# Reshaping a minibinder against dihydrolipoamide dehydrogenase

The starting design was a 66-residue minibinder that sat against dihydrolipoamide dehydrogenase using its strands, its helix and the adjoining loops. Every structure and effect described here came from computational prediction, not measurement.

Target sequence: MKISIGFFRCVPSVIYTHPEVAWVGKTEEDLKAENVSYKIGSFPFMANSRAKTVNDSEGFVKILSDSETDKILGVHIIGPIAGEMIAEGVLAMEYGATAEDVARVCHAHPTMSEAFKEAAGSAAFGKPINF

Starting binder: GPPEERVVIERYPGADLARISFVVVDTDTGEEIPVSSSHEAPAAEVDFHVAAYRRADFDVEVRDHQ

Backbone model:
């Protein structure tokens, strides 16, 4: 039995600034250098109900997806608990998810993870799904 | 294109403080629209914050407060 080694394609980074920053995958600079056409979806934590409730609403979720396939190419978060939230992006990317795939998944309300869902919807459909 | 996120870090001349703010830039007009509250950080931490946020693919501008 042969086990595939090298599934560390989507290795996240976290820096504990205030607010935290976390990211995984490609930057816009990377994609431009590779001549990849991409879409951007974003959502500010100020528009997230849970972040407002806990008074920790600075920052954004930013998602880059392929213009043709909608496959998630990068996830970039400044915000409360960015280091915890990046795991959703890592998991999605390791399984080859599209931004639409994430946007269609139920995210509990109110949670900071709804900002991730909204950013994904912005990439896939061009508008935030939840206000 | 869609509006771009920007982190604005303003130094306060004469103080050991900076203010970190979050805006969205209208790419057609250049207008910065605040999207959250802001907070103060020690001026000594500015370079660390700039480097971290830029590594995470965010646009960061450092300015002196008028």
């Amino acid at each position: 039995m042969k086990i595939s080694i090298g599934f560390f394609r989507c290795v996240p980074s976290v820096i504990y600034t205030h607010p935290e920053v976390a990211w995984v995958g490609k930057t816009e600079e990377d994609l431009k250098a590779e001549n990849v056409s991409y879409k951007i979806g974003s959502f500010p934590f100020m528009a997230n109900s849970r972040a407002k409730t806990v008074n920790d609403s600075e920052g954004f979720v930013k998602i880059l997806s392929d213009s043709e396939t909608d496959k998630i190419l990068g996830v970039h978060i400044i915000g409360p608990i960015a280091g915890e939230m990046i795991a959703e992006g890592v998991l999605a990317m390791e399984y080859g998810a599209t931004a639409e795939d994430v946007a269609r998944v139920c995210h509990a309300h109110p949670t900071m993870s709804e900002a991730f869902k909204e950013a994904a919807g912005s990439a896939a459909f061009g508008k935030p799904i939840n206000f | 294109g869609p509006p771009e996120e920007r982190v604005v870090i303003e130094r306060y001349p004469g103080a050991d403080l900076a203010r970190i703010s979050f805006v969205v830039v209208d790419t057609d007009t250049g207008e910065e629209i605040p999207v959250s509250s802001s907070h103060e950080a020690p001026a000594a931490e500015v370079d660390f914050h700039v480097a971290a946020y830029r590594r995470a693919d965010f646009d960061v501008e450092v300015r002196d407060h008028q």

The binder's Phe22, Tyr53 and Phe58 gathered around target Ile78, in a hydrophobic patch that included Val21 and Phe60. The helix lay along target Ile15, Thr17 and Trp23, while binder Glu5, His39 and Asp57 supplied polar contacts. Each variant was compared with the baseline, the best design up to that point.

## 1. Positions 5, 39 and 55

The first variant changed binder glutamate 5 to leucine, histidine 39 to methionine and arginine 55 to lysine. Glu5 had hydrogen-bonded to target Ser42, and His39 to His18 and Glu58, while Arg55 lay against Trp23. The variant ranked worse and could not be placed reliably. Losing side-chain hydrogen bonds may have contributed.

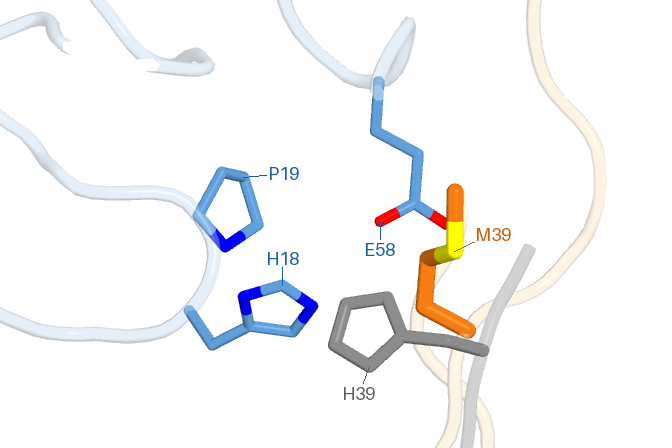
Histidine 39 to methionine, overlaid on the baseline pose, with the old side chain gray, the new one orange, and target His18, Pro19 and Glu58 blue. Each close-up shows one of several predicted models, with close polar atoms joined by dashes; only those that persist from model to model count as bonds in the text.

## 2. Positions 3, 5 and 39

Proline 3 to arginine came with glutamate 5 to aspartate and histidine 39 to arginine. Pro3 had lacked a steady partner, Glu5 had met target Ser42 and Phe60, and His39 had met His18 and Glu58. Predicted affinity rose, and this became the baseline.

Arg39 hydrogen-bonded to target His18 and formed a salt bridge with Glu58, Asp5 kept the old contacts, and Arg3 grazed Phe131. The new charge pair plausibly outweighed contacts lost by binder Ser36 and Tyr53, though its effect was not isolated.

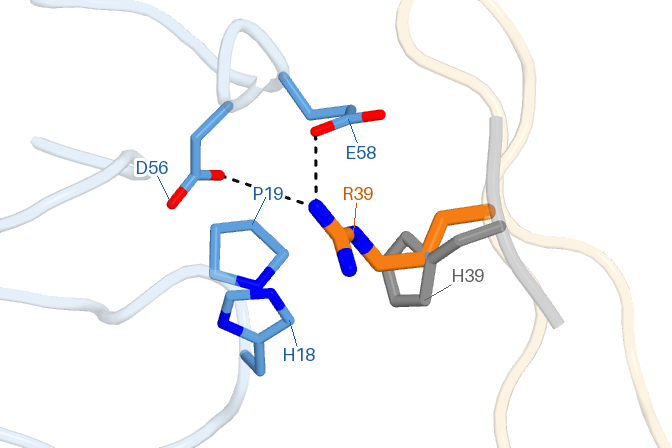
Histidine 39 to arginine, with target His18, Pro19, Asp56 and Glu58.

## 3. Positions 5, 6 and 57

Next came aspartate 5 to asparagine, arginine 6 to lysine and aspartate 57 to glutamine. Asp5 had bonded to target Ser42, Arg6 had brushed Phe60, and Asp57 had engaged Lys62 and the Glu28 backbone. The set was predicted to be very harmful and gave no dependable pose. Neutral glutamine could not preserve the salt bridge to Lys62, one possible cause.

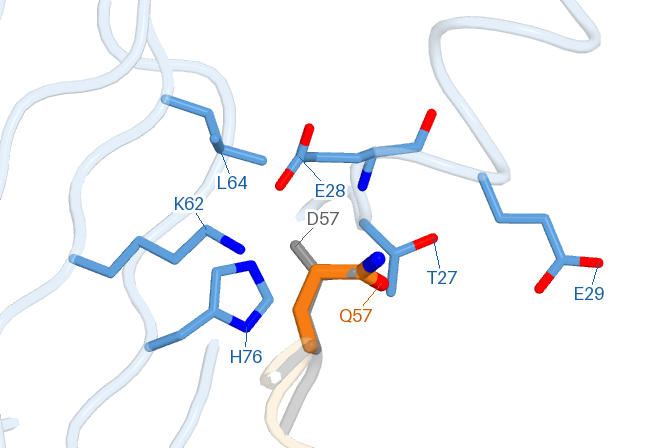
Aspartate 57 to glutamine, with target Thr27, Glu28, Lys62 and His76.

## 4. Positions 22 and 36

Phenylalanine 22 to methionine was paired with serine 36 to proline. Phe22 had nestled among target Pro19, Glu58, Gly59, Phe60 and Ile78, and Ser36 had touched Glu58. The pair was expected to hurt, and the binder's placement became uncertain. Flexible methionine may have filled the site less well, or proline may have strained the loop.

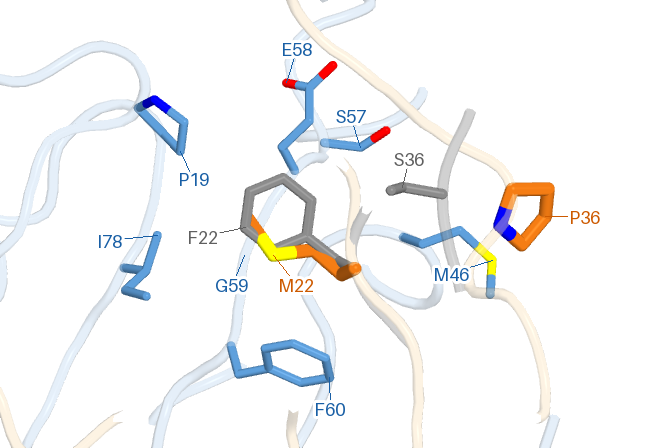
Phenylalanine 22 to methionine and serine 36 to proline, with target Pro19, Glu58, Phe60 and Ile78.

## 5. Positions 5, 37 and 55

The replacements were aspartate 5 to threonine, serine 37 to proline and arginine 55 to lysine. Asp5 had bonded to target Ser42, Ser37 had skimmed Glu58, and Arg55 had rested on Trp23. Predicted affinity was essentially unchanged, so the baseline stayed.

Thr5 kept contact with target Phe60 but lost the Ser42 bond. New contacts from binder Pro2 and Arg3 may have offset this and some packing lost by Arg39 and Phe48.

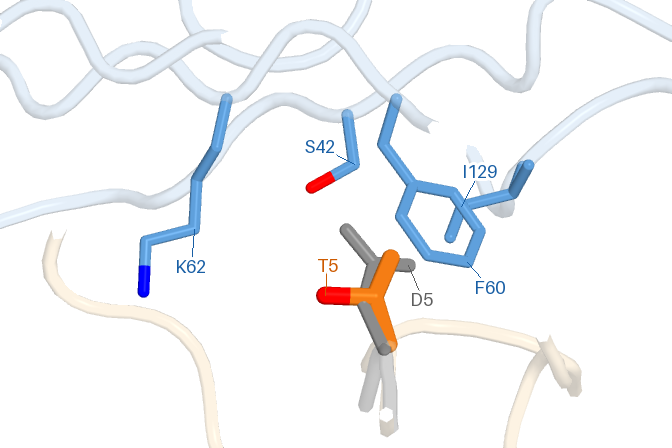
Aspartate 5 to threonine, with target Ser42, Phe60, Lys62 and Ile129.

## 6. Positions 35 and 53

Valine 35 to isoleucine accompanied tyrosine 53 to leucine. Val35 had touched target Pro44 and Phe60, and Tyr53 had covered Val21 and Ile78. This variant ranked far worse, without a trustworthy pose. Leucine may have lacked the ring's reach, or isoleucine may have crowded the loop.

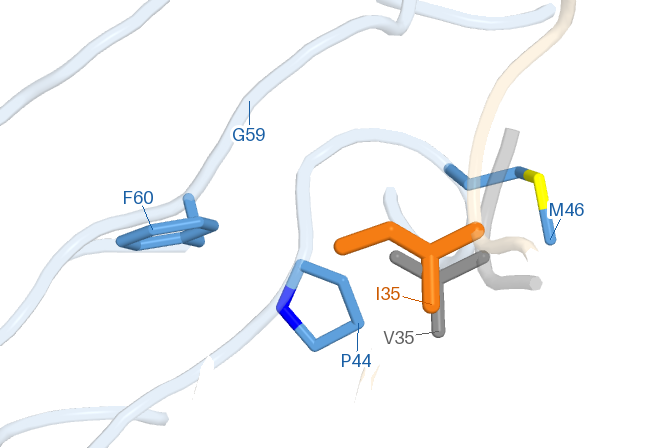
Valine 35 to isoleucine, with target Pro44, Met46, Gly59 and Phe60.

## 7. Positions 22, 36 and 58

This variant combined phenylalanine 22 to tyrosine, serine 36 to threonine and phenylalanine 58 to tryptophan. Both rings had pressed against target Phe60 and Ile78, with Ser36 beside Glu58. The changes were predicted to destabilize the complex greatly. No clear pose emerged, but snug sites might have had little room for an added hydroxyl or a larger ring.

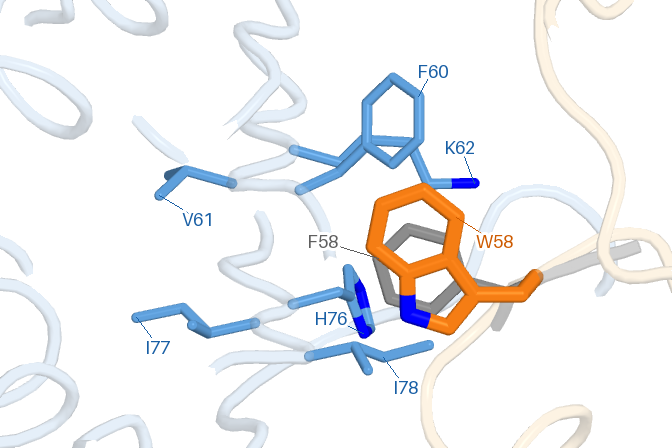
Phenylalanine 58 to tryptophan, with target Phe60, Lys62, His76 and Ile78.

## 8. Positions 53, 57 and 58

Tyrosine 53 to arginine joined aspartate 57 to asparagine and phenylalanine 58 to tyrosine. The two rings had shared target Ile78, and Asp57 had paired with Lys62. Predicted affinity fell sharply, leaving the arrangement unresolved. Bringing polar groups to a hydrophobic patch while removing a salt bridge was probably costly.

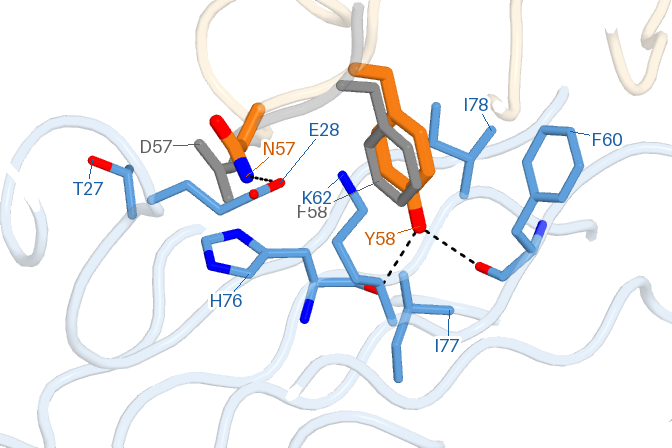
Aspartate 57 to asparagine and phenylalanine 58 to tyrosine, with target Glu28, Phe60, Lys62 and Ile78.

## 9. Positions 22, 32 and 39

Here the replacements were phenylalanine 22 to leucine, glutamate 32 to threonine and arginine 39 to methionine. Phe22 had sat on the hydrophobic patch, Glu32 had no regular partner, and Arg39 had held target His18 and Glu58. The combination was expected to hurt badly. Its pose was unreliable, but losing both a ring and a charge pair offered a likely explanation.

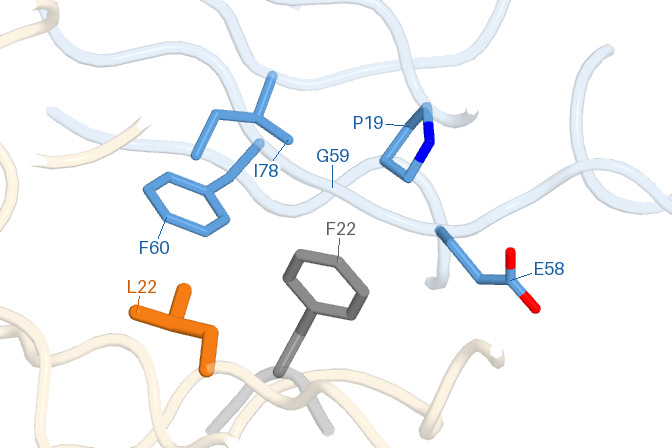
Phenylalanine 22 to leucine, with target Pro19, Glu58, Phe60 and Ile78.

## 10. Positions 5, 53 and 58

Aspartate 5 to tryptophan came with tyrosine 53 to methionine and phenylalanine 58 to methionine. Asp5 had bonded to target Ser42, and both rings had touched Ile78. The variant ranked much worse and found no convincing placement. Methionines may have been poor substitutes for flat rings, though bulky tryptophan could also have interfered.

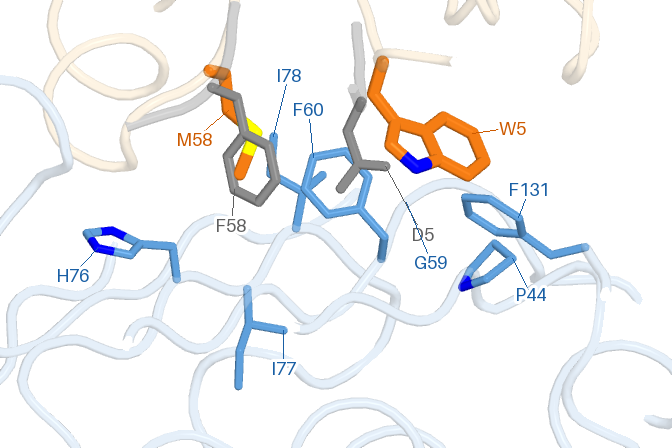
Phenylalanine 58 to methionine and aspartate 5 to tryptophan, with target Pro44, Phe60, His76 and Ile78.

## 11. Positions 49 and 55

On the binder's helix, histidine 49 to arginine was paired with arginine 55 to lysine. The old residues had touched target Thr17 and Trp23, respectively. The pair was predicted to be helpful, and both were carried forward.

Those contacts persisted, and Arg49 added a hydrogen bond to the backbone of target His18. Arginine's longer reach seemed the likelier contributor, since Lys55 gained nothing new.

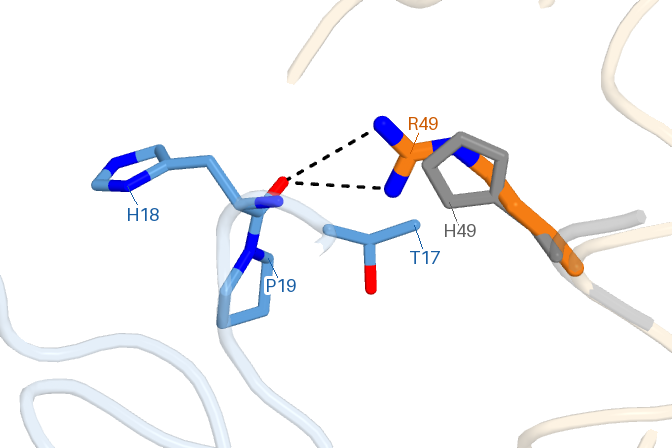
Histidine 49 to arginine, with target Thr17, His18 and Pro19.

## 12. Positions 56, 57 and 58

Three neighbors changed: alanine 56 to phenylalanine, aspartate 57 to glutamine and phenylalanine 58 to tyrosine. Ala56 had touched target Trp23, and the others had met Lys62 and His76. Predicted affinity dropped steeply, with no reliable pose to inspect. This closely fitted segment may have tolerated neither extra bulk nor the loss of its salt bridge.

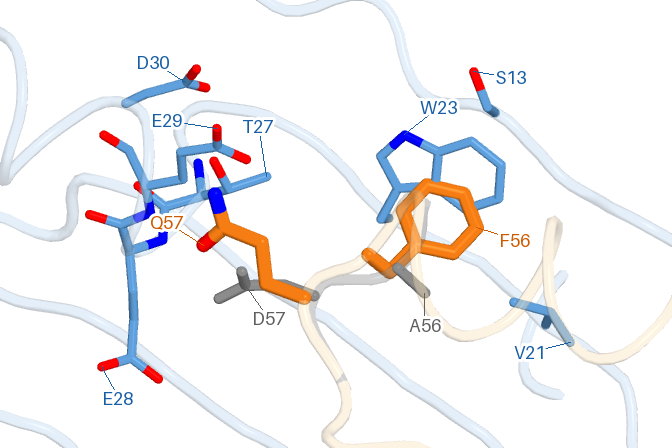
Aspartate 57 to glutamine and alanine 56 to phenylalanine, overlaid on the baseline pose, with target Val21, Trp23, Thr27 and Glu28.

## 13. Positions 5, 22 and 53

This variant carried aspartate 5 to leucine, phenylalanine 22 to methionine and tyrosine 53 to methionine. Asp5 and Phe22 had shared target Phe60, while Tyr53 lay over Val21 and Ile78. It ranked far below the baseline, its placement in doubt. Removing two rings probably undermined the central packing.

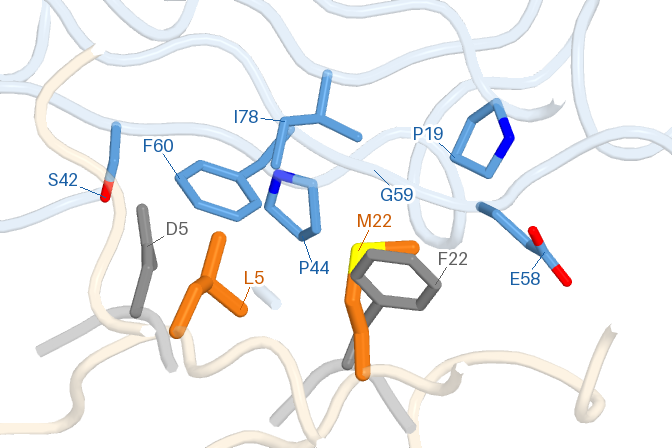
Phenylalanine 22 to methionine and aspartate 5 to leucine, with target Pro19, Ser42, Phe60 and Ile78.

## 14. Positions 5 and 22

Aspartate 5 to leucine returned alongside phenylalanine 22 to leucine. Both old residues had touched target Phe60, and Asp5 had also bonded to Ser42. The pair was predicted to be strongly destabilizing and yielded no settled pose. Hydrophobic character alone apparently could not replace the ring and hydrogen bond together.

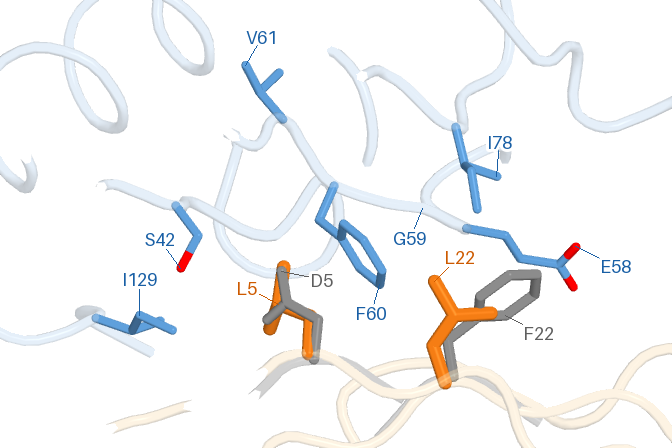
Phenylalanine 22 to leucine and aspartate 5 to leucine, with target Ser42, Glu58, Phe60 and Ile78.

## 15. Positions 4, 24 and 35

Glutamate 4 to arginine joined valine 24 to isoleucine and valine 35 to alanine. Glu4 had made no lasting contact, both valines had touched target Phe131, and Val35 had also met Pro44 and Phe60. The set was predicted to stabilize the complex and became the baseline.

Arg4 formed a salt bridge with target Glu28, despite lying near positive Lys62. Ile24 took over the Pro44 contact while Ala35 kept Phe60. The charge pair, the repacking or both could have been responsible.

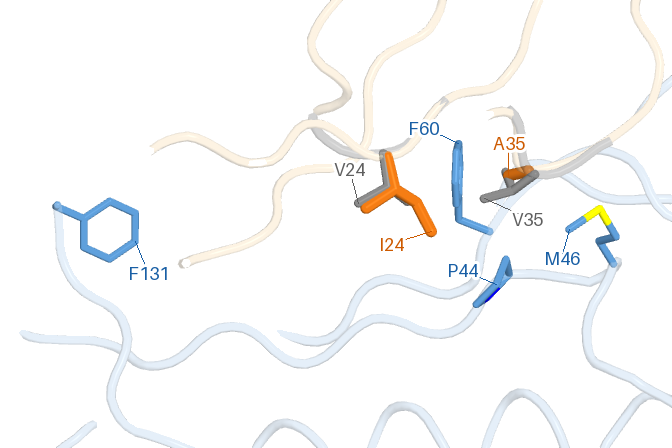
Valine 35 to alanine and valine 24 to isoleucine, with target Pro44, Met46, Phe60 and Phe131.

## 16. Positions 4, 5 and 36

The replacements were arginine 4 to serine, aspartate 5 to leucine and serine 36 to leucine. Their target partners had included Glu28, Ser42 and Glu58, respectively. Predicted affinity fell. Leu5 rested on target Ser42 and Phe60, and Leu36 reached Met46 and Phe131, but this packing apparently did not repay the lost salt bridge and hydrogen bond.

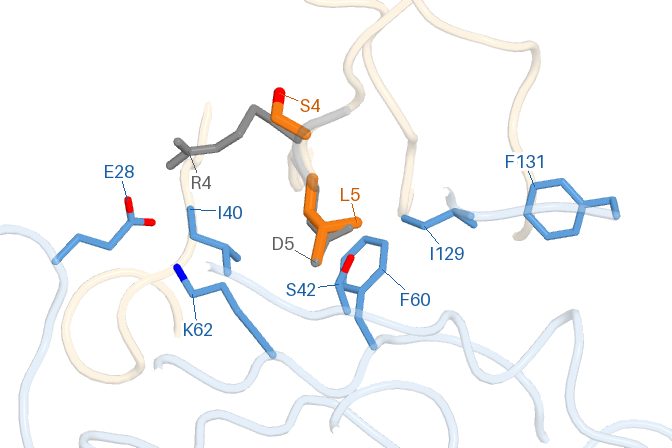
Aspartate 5 to leucine and arginine 4 to serine, with target Glu28, Ser42, Phe60 and Lys62.

## 17. Positions 24, 55 and 58

Two reversions, isoleucine 24 to valine and lysine 55 to arginine, accompanied phenylalanine 58 to valine. Ile24 had touched target Pro44, Lys55 had met Trp23, and Phe58 had spanned Phe60, Lys62, His76, Ile77 and Ile78. The variant ranked far worse. Val58 reached only Ile78 and Val24 lost Pro44, suggesting that the smaller side chains left the interface underfilled.

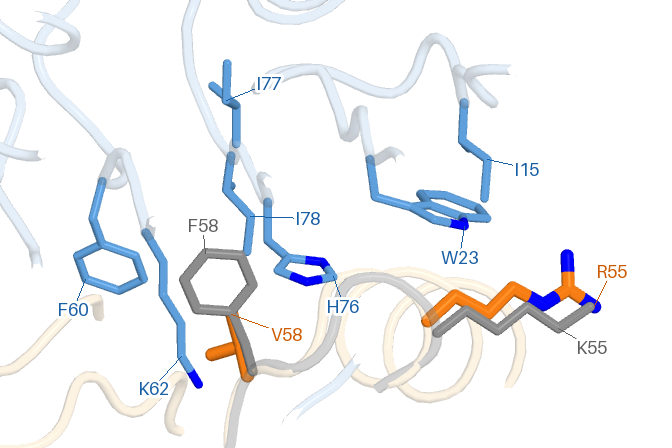
Phenylalanine 58 to valine and lysine 55 to arginine, with target Trp23, Phe60, His76 and Ile78.

## 18. Positions 37 and 55

Serine 37 to asparagine was paired with lysine 55 to aspartate. Ser37 had grazed target Glu58, and Lys55 had leaned on Trp23. The pair was predicted to be harmless but no better, and was not kept. Asp55 stayed against Trp23 and added a hydrogen bond through its own backbone, suggesting that charge mattered little here.

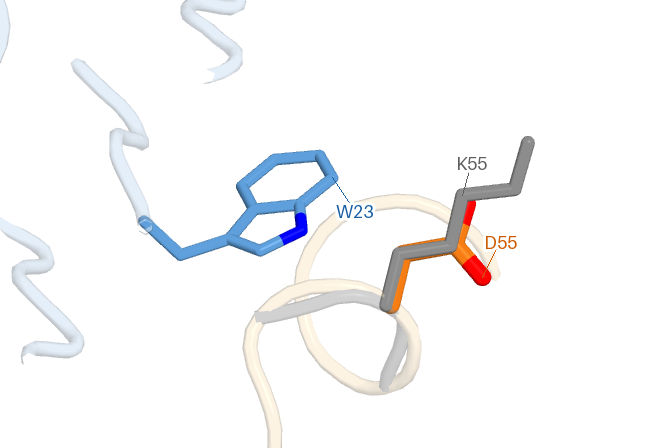
Lysine 55 to aspartate, with target Trp23.

## 19. Positions 6, 24 and 58

Arginine 6 to lysine came with isoleucine 24 to glutamate and phenylalanine 58 to alanine. Arg6 had brushed target Phe60, Ile24 had touched Pro44, and Phe58 had filled the site between Phe60 and His76. The set was expected to hurt.

Glu24 and Ala58 made only glancing contacts, so lost packing was a likely cause. The contacts did not clearly explain why the penalty was milder than in variant 17.

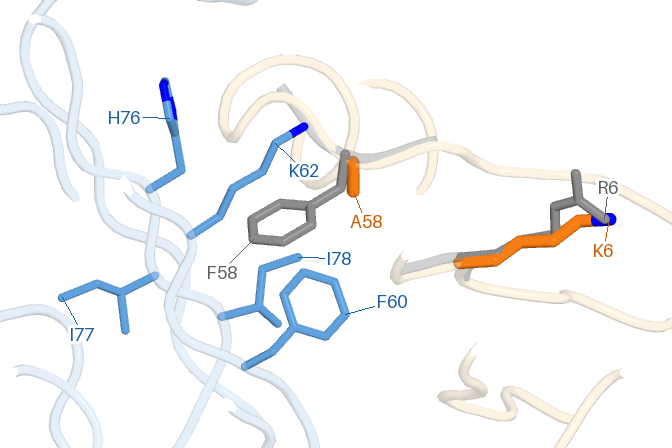
Phenylalanine 58 to alanine and arginine 6 to lysine, with target Phe60, Lys62, His76 and Ile78.

## What the predictions favored

Variant 15 was the overall best, ranking far better than the start with a confidently predicted interface. It combined its own replacements with those of variants 2 and 11.

Final binder: GPRRDRVVIERYPGADLARISFVIVDTDTGEEIPASSSREAPAAEVDFRVAAYRKADFDVEVRDHQ

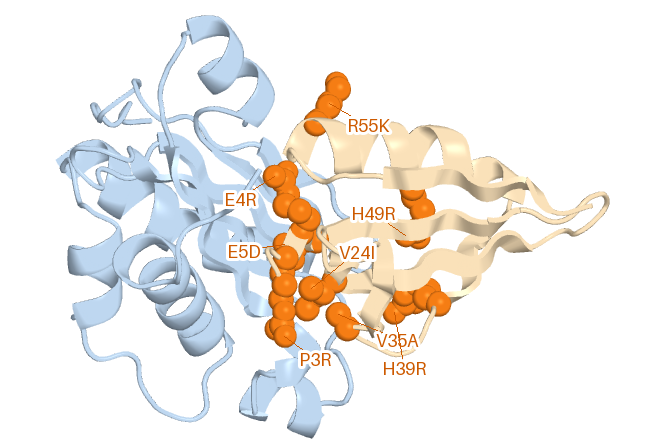
The final complex, with the target pale blue, the binder pale orange, and side chains that differ from the start as orange spheres.

Because replacements always came in groups, preferences at single positions remained inferences. The predictions favored an aromatic core of binder Phe22, Tyr53 and Phe58 around target Ile78, supported by Ile24 against Pro44 and a small Ala35 against Phe60.

Around that core, they favored binder charges with complementary target partners: Arg39 with Glu58, Asp57 with Lys62, and Arg4 with Glu28. Binder Arg49 and Asp5 supplied hydrogen bonds to the target's His18 backbone and Ser42, while binder positions 37 and 55 accepted varied side chains.

The changes to avoid were shrinking, enlarging or adding polarity to the core rings, and neutralizing the salt-bridging residues. Every variant that did any of these ranked worse.